The target is a nuclear transport factor 2 family protein from Alphaproteobacteria, or possibly one domain of it.

Target sequence: MNINCGIDTGLSAQDERSISAVLIAYASAIDLRDWDLFRSCFIADCQADYGDFGSWQNIADFTDYMREAHARLGPTLHRISNIKLTNAQAGANATSYVDALLSPENKQGPMHRGIGSYDDFIVRTSDGWKIARRTFTALIIGSERDQA

Starting minibinder: RRAELYLRLARDRRLSAGRRARYLYLYYRERHGGRIDRETAERRLRELFAEEGIGPDRPRFKVAYFMFSIFFN

Computed backbone of the complex, before any changes:
């Protein structure tokens, strides 16, 4: 077991790795269009609050939204960074950044970029750690073009 | 008819900007098979939010425009 400088975070090193893997799997699932993997990252009655983008009260509806939003896009890249985990009653809190680049399907038009942060409450289930509650805060969104 | 419902939902100020953008996209898909001129559709989106005093520099409009552009992509 890895010891973090003698500081007891309340989460084992295994739990920290497993929780971080869920956050990364979420992003990979979108980019692979693997909606089964995407759903597996969340509990069935999860709460997802994406502000002005929308909110969803279960994983089925949230998955439908994500699938539709990516149906007409070409390659996408969601990068997760700055993962910070803290022990919480009945689970763990996680914060992270996302930087998403979204290509047009036919390569005509600009790239779209969404940058923001996640605040997640993650719970242990019989099938592993899963996101129970997520808040997404958008920081920078828009289209980007190469400069000449 | 479904197109009229989509337009009503796109105008529903209680819904998030992203959901309203999706319903406006669905309205145009139902009416035009998704072949509406993009410039015209973007102008209509701008007009929809302008009716509420929400200009193109407001965060809610930027979210709506971002999602609308993605759905039309």
């Amino acid at each position: 077991m890895n010891i973090n400088c003698g500081i007891d975070t309340g989460l084992s090193a295994q739990d920290e790795r497993s929780i971080s893997a869920v956050l990364i799997a979420y992003a990979s699932a979108i980019d692979l269009r693997d909606w089964d993997l995407f759903r597996s990252c969340f509990i069935a009655d999860c709460q997802a609050d994406y502000g002005d983008f929308g909110s969803w009260q279960n994983i089925a509806d949230f998955t439908d939204y994500m699938r539709e939003a990516h149906a007409r896009l070409g390659p996408t890249l969601h990068r997760i960074s700055n993962i910070k985990l803290t022990n919480a009653q009945a689970g763990a809190n996680a914060t992270s950044y996302v930087d998403a680049l979204l290509s047009p399907e036919n390569k005509q038009g600009p790239m779209h970029r969404g940058i923001g942060s996640y605040d997640d409450f993650i719970v242990r289930t019989s099938d592993g750690w899963k996101i129970a509650r997520r808040t997404f805060t958008a920081l920078i969104i828009g289209s980007e073009r190469d400069q000449a | 008819r479904r197109a009229e419902l989509y337009l009503r939902l796109a105008r529903d100020r209680r819904l998030s900007a992203g959901r309203r953008a999706r319903y406006l996209y669905l309205y145009y898909r139902e009416r035009h098979g998704g072949r509406i001129d993009r410039e015209t559709a973007e102008r209509r989106l701008r007009e929809l939010f302008a009716e509420e005093g929400i200009g193109p520099d407001r965060p809610r409009f930027k979210v709506a425009y971002f999602m609308f552009s993605i759905f039309f992509n």

All structures and binding effects described here are computed predictions, not measurements.

## Trial 1: V63L

Q: Binder V63, in helix 4, packs against target D52, F53 and I141. How does V63L compare with the parent sequence, here the starting design?

A: The replacement is predicted to impair binding severely, and no reliable binding mode emerges. Leucine is also hydrophobic, but it is longer and branches farther from the backbone, so it may not fit the space valine fills. V63 stays.

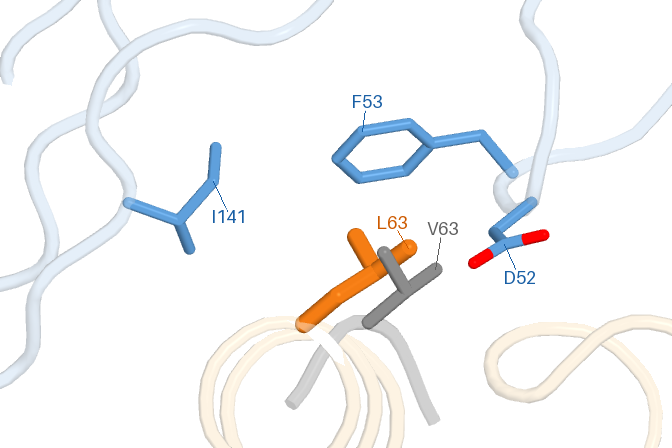
V63L beside target D52, F53 and I141, with the old side chain gray, the new one orange and target residues blue, as in every close-up. Dashes in these pictures mark polar contacts in a single prediction; the text follows the consensus of the predictions, so the two can differ.

## Trial 2: F66S

Q: One turn along the helix, binder F66 lies against target F53, H112, R113, I141 and G142. What does F66S do?

A: The variant is expected to be a far weaker binder, and it cannot be placed on the target with confidence. A small, polar serine probably leaves bare the broad surface that the ring covers. The parent sequence is kept.

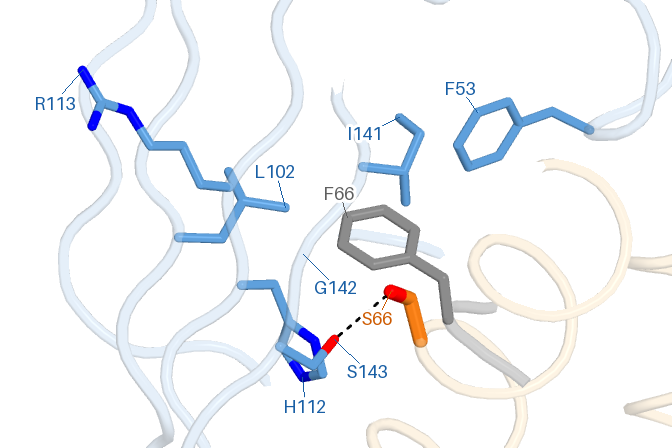
F66S with target F53, H112, I141 and their neighbors.

## Trial 3: F66Q

Q: How does F66Q fare in place of the ring that spans target F53, H112, R113, I141 and G142?

A: It is predicted to bind more weakly. Glutamine still touches target H112 and I141 and hydrogen-bonds to the backbone of G142, but it loses F53 and R113. Elsewhere, binder Y65 picks up target S143, while binder N73 leaves target P104. The new hydrogen bond apparently cannot repay the lost aromatic packing, and F66 remains.

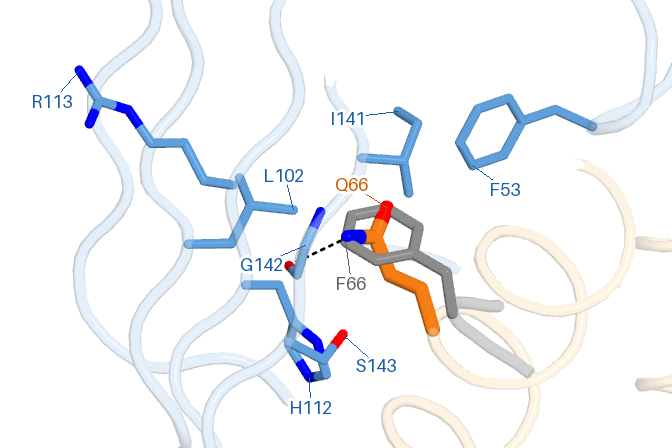
F66Q among target residues including F53, H112, I141 and G142.

## Trial 4: F66Y

Q: F66Y adds a hydroxyl to that same binder ring, which sits by target F53, H112 and I141. What follows?

A: Predicted binding is essentially unchanged. Tyrosine keeps all of phenylalanine's contacts and adds hydrogen bonds to the backbone of target R113 and G114. Their benefit may be offset by the cost of taking the hydroxyl out of water, which would leave the ring doing the useful work. The parent sequence retains F66.

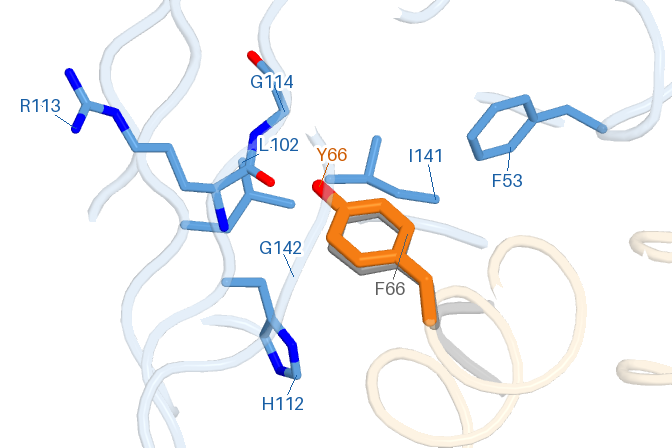
F66Y with target F53, H112, R113, G114 and nearby residues.

## Trial 5: F66R

Q: With F66R, a long, positively charged side chain takes over from the ring packed on target F53, H112, R113, I141 and G142. What is the effect?

A: This replacement is predicted to destabilize the complex greatly, leaving no trustworthy model of the bound state. Length alone does not seem to substitute for an aromatic ring, and partly burying a charge near target H112 and R113 is probably costly. It is discarded.

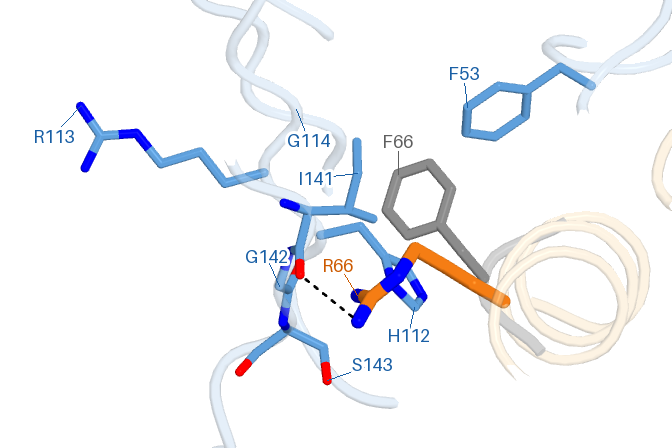
F66R near target F53, H112, R113 and I141.

## Trial 6: A17Y/I70F

Q: Binder A17, in helix 2, forms a backbone-to-backbone hydrogen bond with target D52. Binder I70, in helix 4, packs against target A69, L102 and H112. How does A17Y/I70F perform?

A: The pair is predicted to bind much more weakly, with no dependable placement on the target. Both replacements add bulk, so crowding at either site is plausible, but their effects cannot be separated. Neither is carried forward.

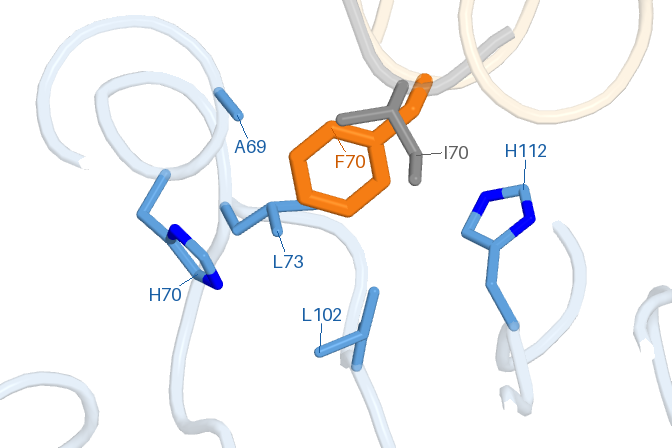
I70F, with the variant overlaid on the earlier design's pose, beside target A69, H70, L73, L102 and H112.

## Trial 7: G18V

Q: Binder G18, in helix 2, also bonds backbone to backbone with target D52. What happens when G18V gives it a side chain?

A: G18V is predicted to impair binding. Valine packs against target F53, and binder M67 gains target A69. However, both backbone hydrogen bonds to target D52 disappear, as do the contacts of binder S16 with target D52 and binder F71 with target E68. Glycine probably allows a close backbone approach that a branched side chain blocks, so it stays.

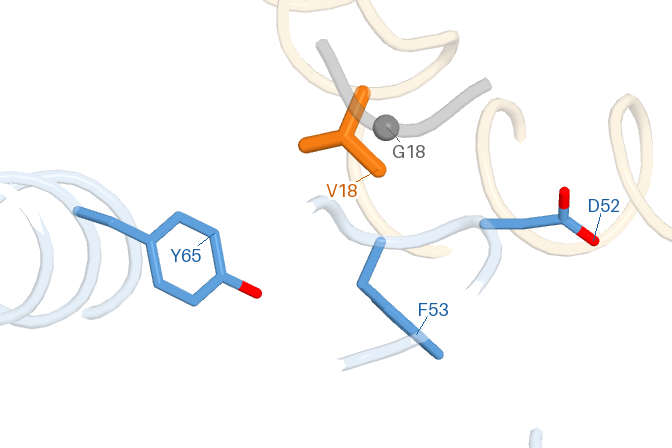
G18V alongside target D52, F53 and Y65.

## Trial 8: S16D/R22A

Q: Binder S16, in the loop before helix 2, rests against target D52. Binder R22, within that helix, packs against target E68 and forms a salt bridge with it. What comes of S16D/R22A?

A: A weaker binder is expected. Binder D16 touches target D52, F53 and G54, whereas binder A22 has no consistent partner. Placing one carboxylate beside another may be unfavorable, and so may giving up the contact with target E68. The trial cannot say which matters more, and the parent sequence stands.

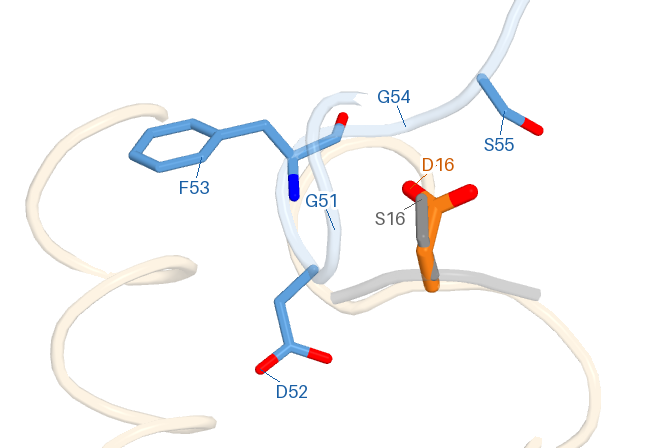
S16D next to the target stretch from G51 to S55.

## Trial 9: R60H

Q: Binder R60, in helix 4, lies against target D52 and makes a salt bridge with it. How does R60H affect the complex?

A: The replacement is predicted to destabilize it. Histidine only grazes target D52, and the salt bridge is gone. Being shorter than arginine and mostly uncharged at neutral pH, it probably offers the aspartate too little reach and charge. R60 is retained.

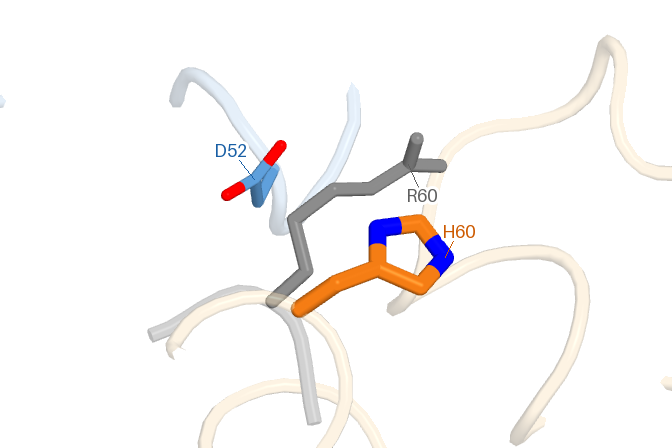
R60H and target D52.

## Trial 10: F71Y

Q: Near the end of helix 4, binder F71 packs against target E68. What does F71Y bring?

A: It is predicted to improve binding. The backbone of binder Y71 hydrogen-bonds to target R72, and binder S16 trades its packing on target D52 for a hydrogen bond to the backbone of target F53. Tyrosine may suit this polar neighborhood better, but no bond to its hydroxyl is evident, so the contacts explain the gain only in part. F71Y enters the parent sequence.

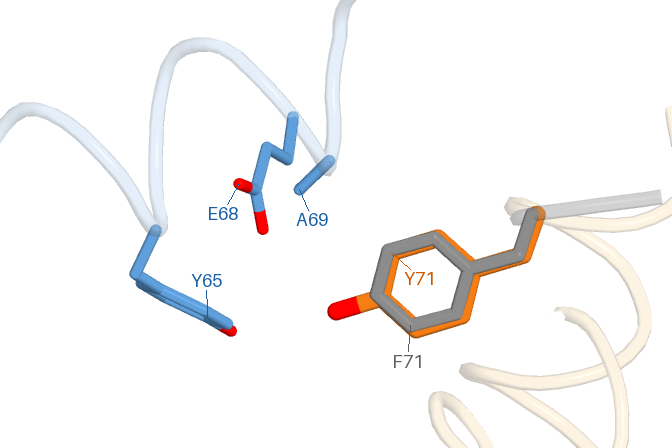
F71Y with target Y65, E68 and A69.

## Trial 11: R22H/I70H

Q: In the updated parent sequence, binder R22 keeps its salt bridge with target E68, and binder I70 packs against target A69, L73, L102 and H112. What is the result of R22H/I70H?

A: Together they are predicted to impair binding drastically, and the bound arrangement becomes uncertain. A polar imidazole may sit poorly against the target's leucines, and histidine at binder position 22 is unlikely to sustain a salt bridge. Either or both could be responsible, and both are dropped.

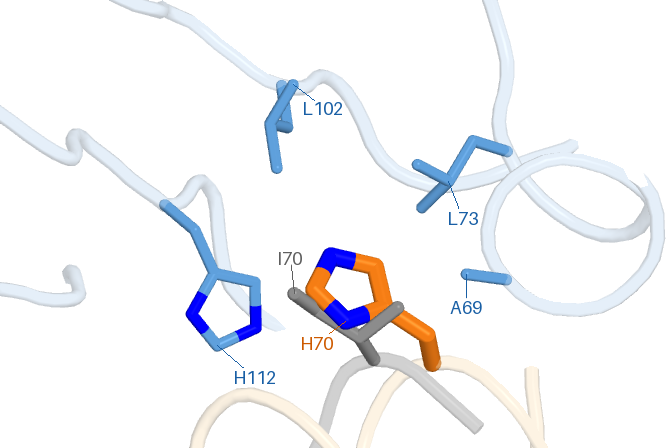
I70H facing target A69, L73, L102 and H112.

## Trial 12: S16A/N73S

Q: Binder S16 now hydrogen-bonds to the backbone of target F53. N73, the binder's C-terminal residue, hydrogen-bonds to the backbone of target R72 and touches target P104. How does S16A/N73S compare?

A: This variant is predicted to bind more tightly. Binder A16 packs against target D52, while binder S73 keeps the contact with target P104 and hydrogen-bonds to target H112. The shorter serine may be well placed to reach the histidine, and alanine may settle comfortably against the target's loop. Neither can be credited alone, and both join F71Y in the parent sequence.

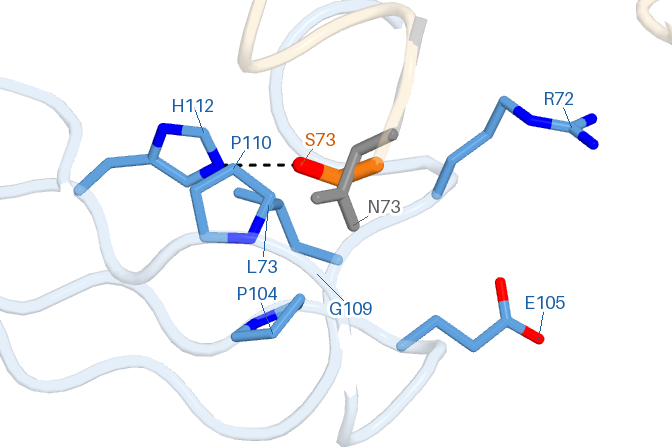
N73S amid target R72, L73, P104, H112 and neighboring residues.

## Trial 13: Y71L

Q: Binder Y71 now makes only glancing contact with target Y65, E68, A69 and R72. What does Y71L do there?

A: Y71L is expected to give a weaker binder. Leucine merely brushes target E68 and R72. Since both side chains touch the target so lightly, the contacts offer little explanation, though a broad ring may cover this helix surface better. Y71 stays.

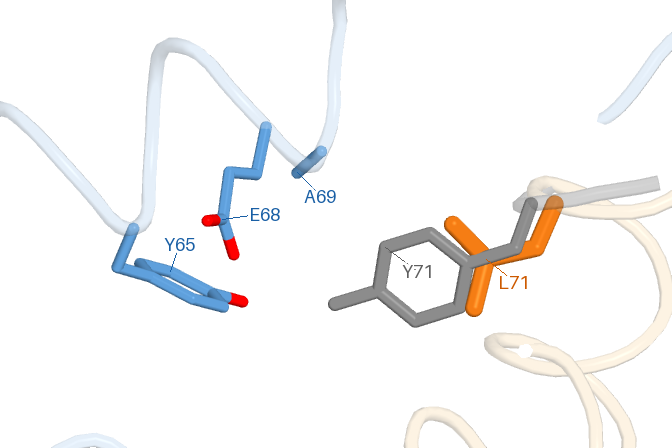
Y71L beside target Y65, E68 and A69.

## Trial 14: I70T

Q: Binder I70 currently packs against target L73, L102 and H112. I70T keeps the branching but makes the side chain smaller and polar. What is the outcome?

A: It is predicted to destabilize the complex markedly. Threonine only skims target A69, R72, L73 and H112. Binder F66 loses target R113 and G142, and binder S73 loses its hydrogen bond to target H112. New contacts form between binder F66 and target L102 and between binder Y65 and target S143, along with a salt bridge from binder E42 to target R145, but they do not compensate. Isoleucine probably fills a hydrophobic patch and thereby steadies its neighbors. It is kept.

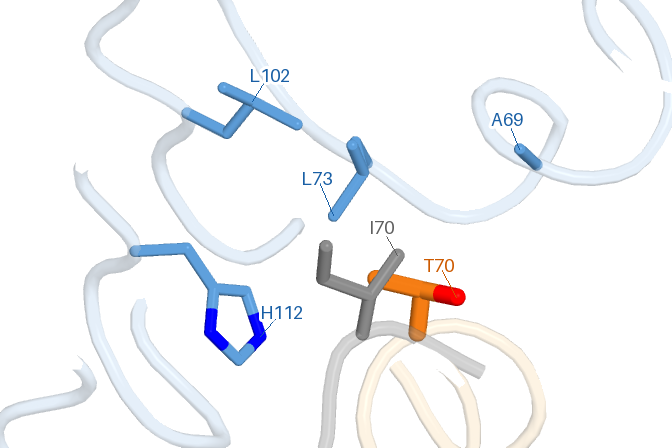
I70T with target A69, L73, L102 and H112.

## Trial 15: F66W

Q: Binder F66 still contacts target F53, H112, R113, I141 and G142. How does the larger ring of F66W fare?

A: The variant is predicted to bind about as tightly as the parent sequence. Tryptophan preserves those contacts, extends to target L102 and G114, and hydrogen-bonds to the backbone of G142. The backbone of binder Y71 also regains its bond to target R72. The site seems to accept any of phenylalanine, tyrosine and tryptophan without rewarding extra contacts. F66 remains.

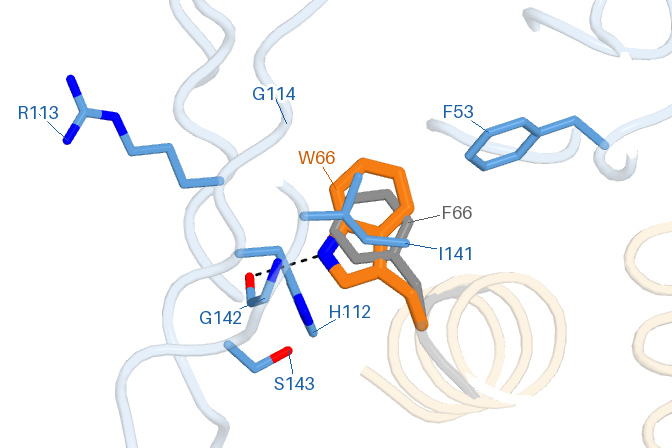
F66W against target F53, H112, G114, I141, G142 and adjacent residues.

## Trial 16: R22Y

Q: In the present parent sequence, binder R22 makes only slight contact with target E68. What changes with R22Y?

A: The replacement is predicted to stabilize the complex. Tyrosine packs against target E68 and hydrogen-bonds to it, and binder R19 forms a new salt bridge with the same glutamate. The stiffer side chain may hold this contact better than a flexible arginine, while R19 supplies the complementary charge. R22Y is carried forward.

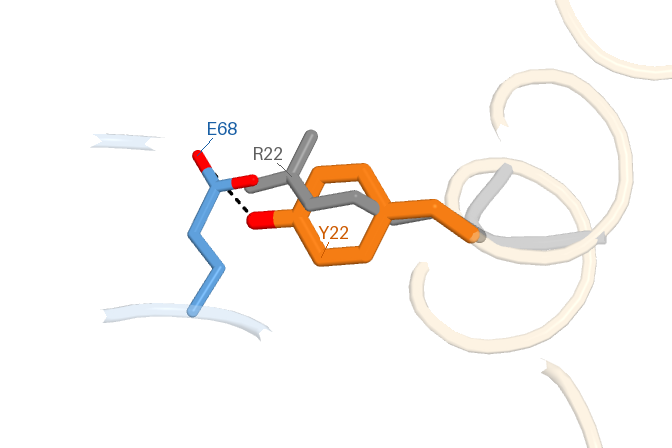
R22Y and target E68.

## Trial 17: Y71L with Y22 present

Q: With Y22 in the parent sequence, binder Y71 packs against target E68 and A69. What does Y71L do in this setting?

A: It is predicted to impair binding. Leucine again just grazes target E68 and R72, and the salt bridges from binder R19 to target E68 and from binder R60 to target D52 both vanish. The ring may help seat the binder in a way that supports even distant contacts. The parent sequence keeps Y71.

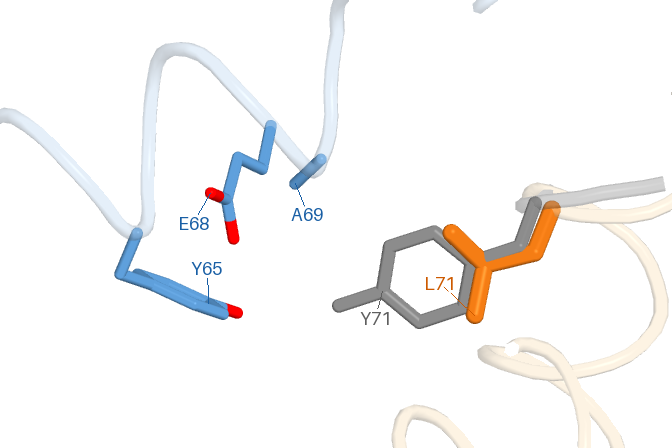
Y71L near target Y65, E68 and A69.

## The resulting design

The best design overall comes from trial 16 and carries S16A/R22Y/F71Y/N73S. It is expected to be a much stronger binder than the starting design, and its interface is modelled with confidence.

Final sequence: RRAELYLRLARDRRLAAGRRAYYLYLYYRERHGGRIDRETAERRLRELFAEEGIGPDRPRFKVAYFMFSIYFS

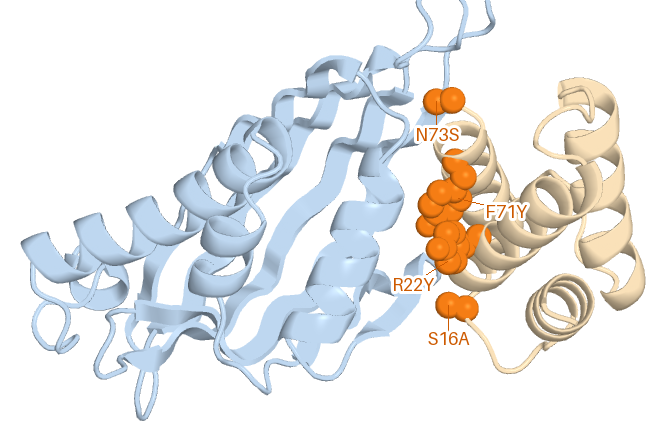
The whole final complex, with the target pale blue, the binder pale orange and the side chains that differ from the start shown as orange spheres.

## What this target wants

The predictions favor a hydrophobic face on binder helix 4, with closely matched side chains. Binder position 63 prefers valine to leucine against target D52 and F53. Position 66 needs an aromatic ring across target F53, H112 and I141, and phenylalanine is enough, whereas serine, glutamine and arginine should be avoided. Position 70 favors isoleucine over threonine against target L73, L102 and H112. Phenylalanine and histidine there appear only in poorly performing pairs. Binder M67 packs against target F53 and Y65 but is never varied.

Around this core, the predictions favor good partners for two acidic target residues. Target D52 takes a salt bridge from binder R60 and backbone hydrogen bonds from binder A17 and G18, so arginine is preferred to histidine at 60, and glycine to valine at 18. Target E68 is served by binder Y22, R19 and Y71, with tyrosine preferred at 71 to both phenylalanine and leucine. At the edges, the small binder residues A16 and S73 are favored as a pair, the serine hydrogen-bonding to target H112. Extra contacts alone bring no assured gain in predicted binding, especially when they cost aromatic packing, hydrophobic fit or the backbone bonds to target D52.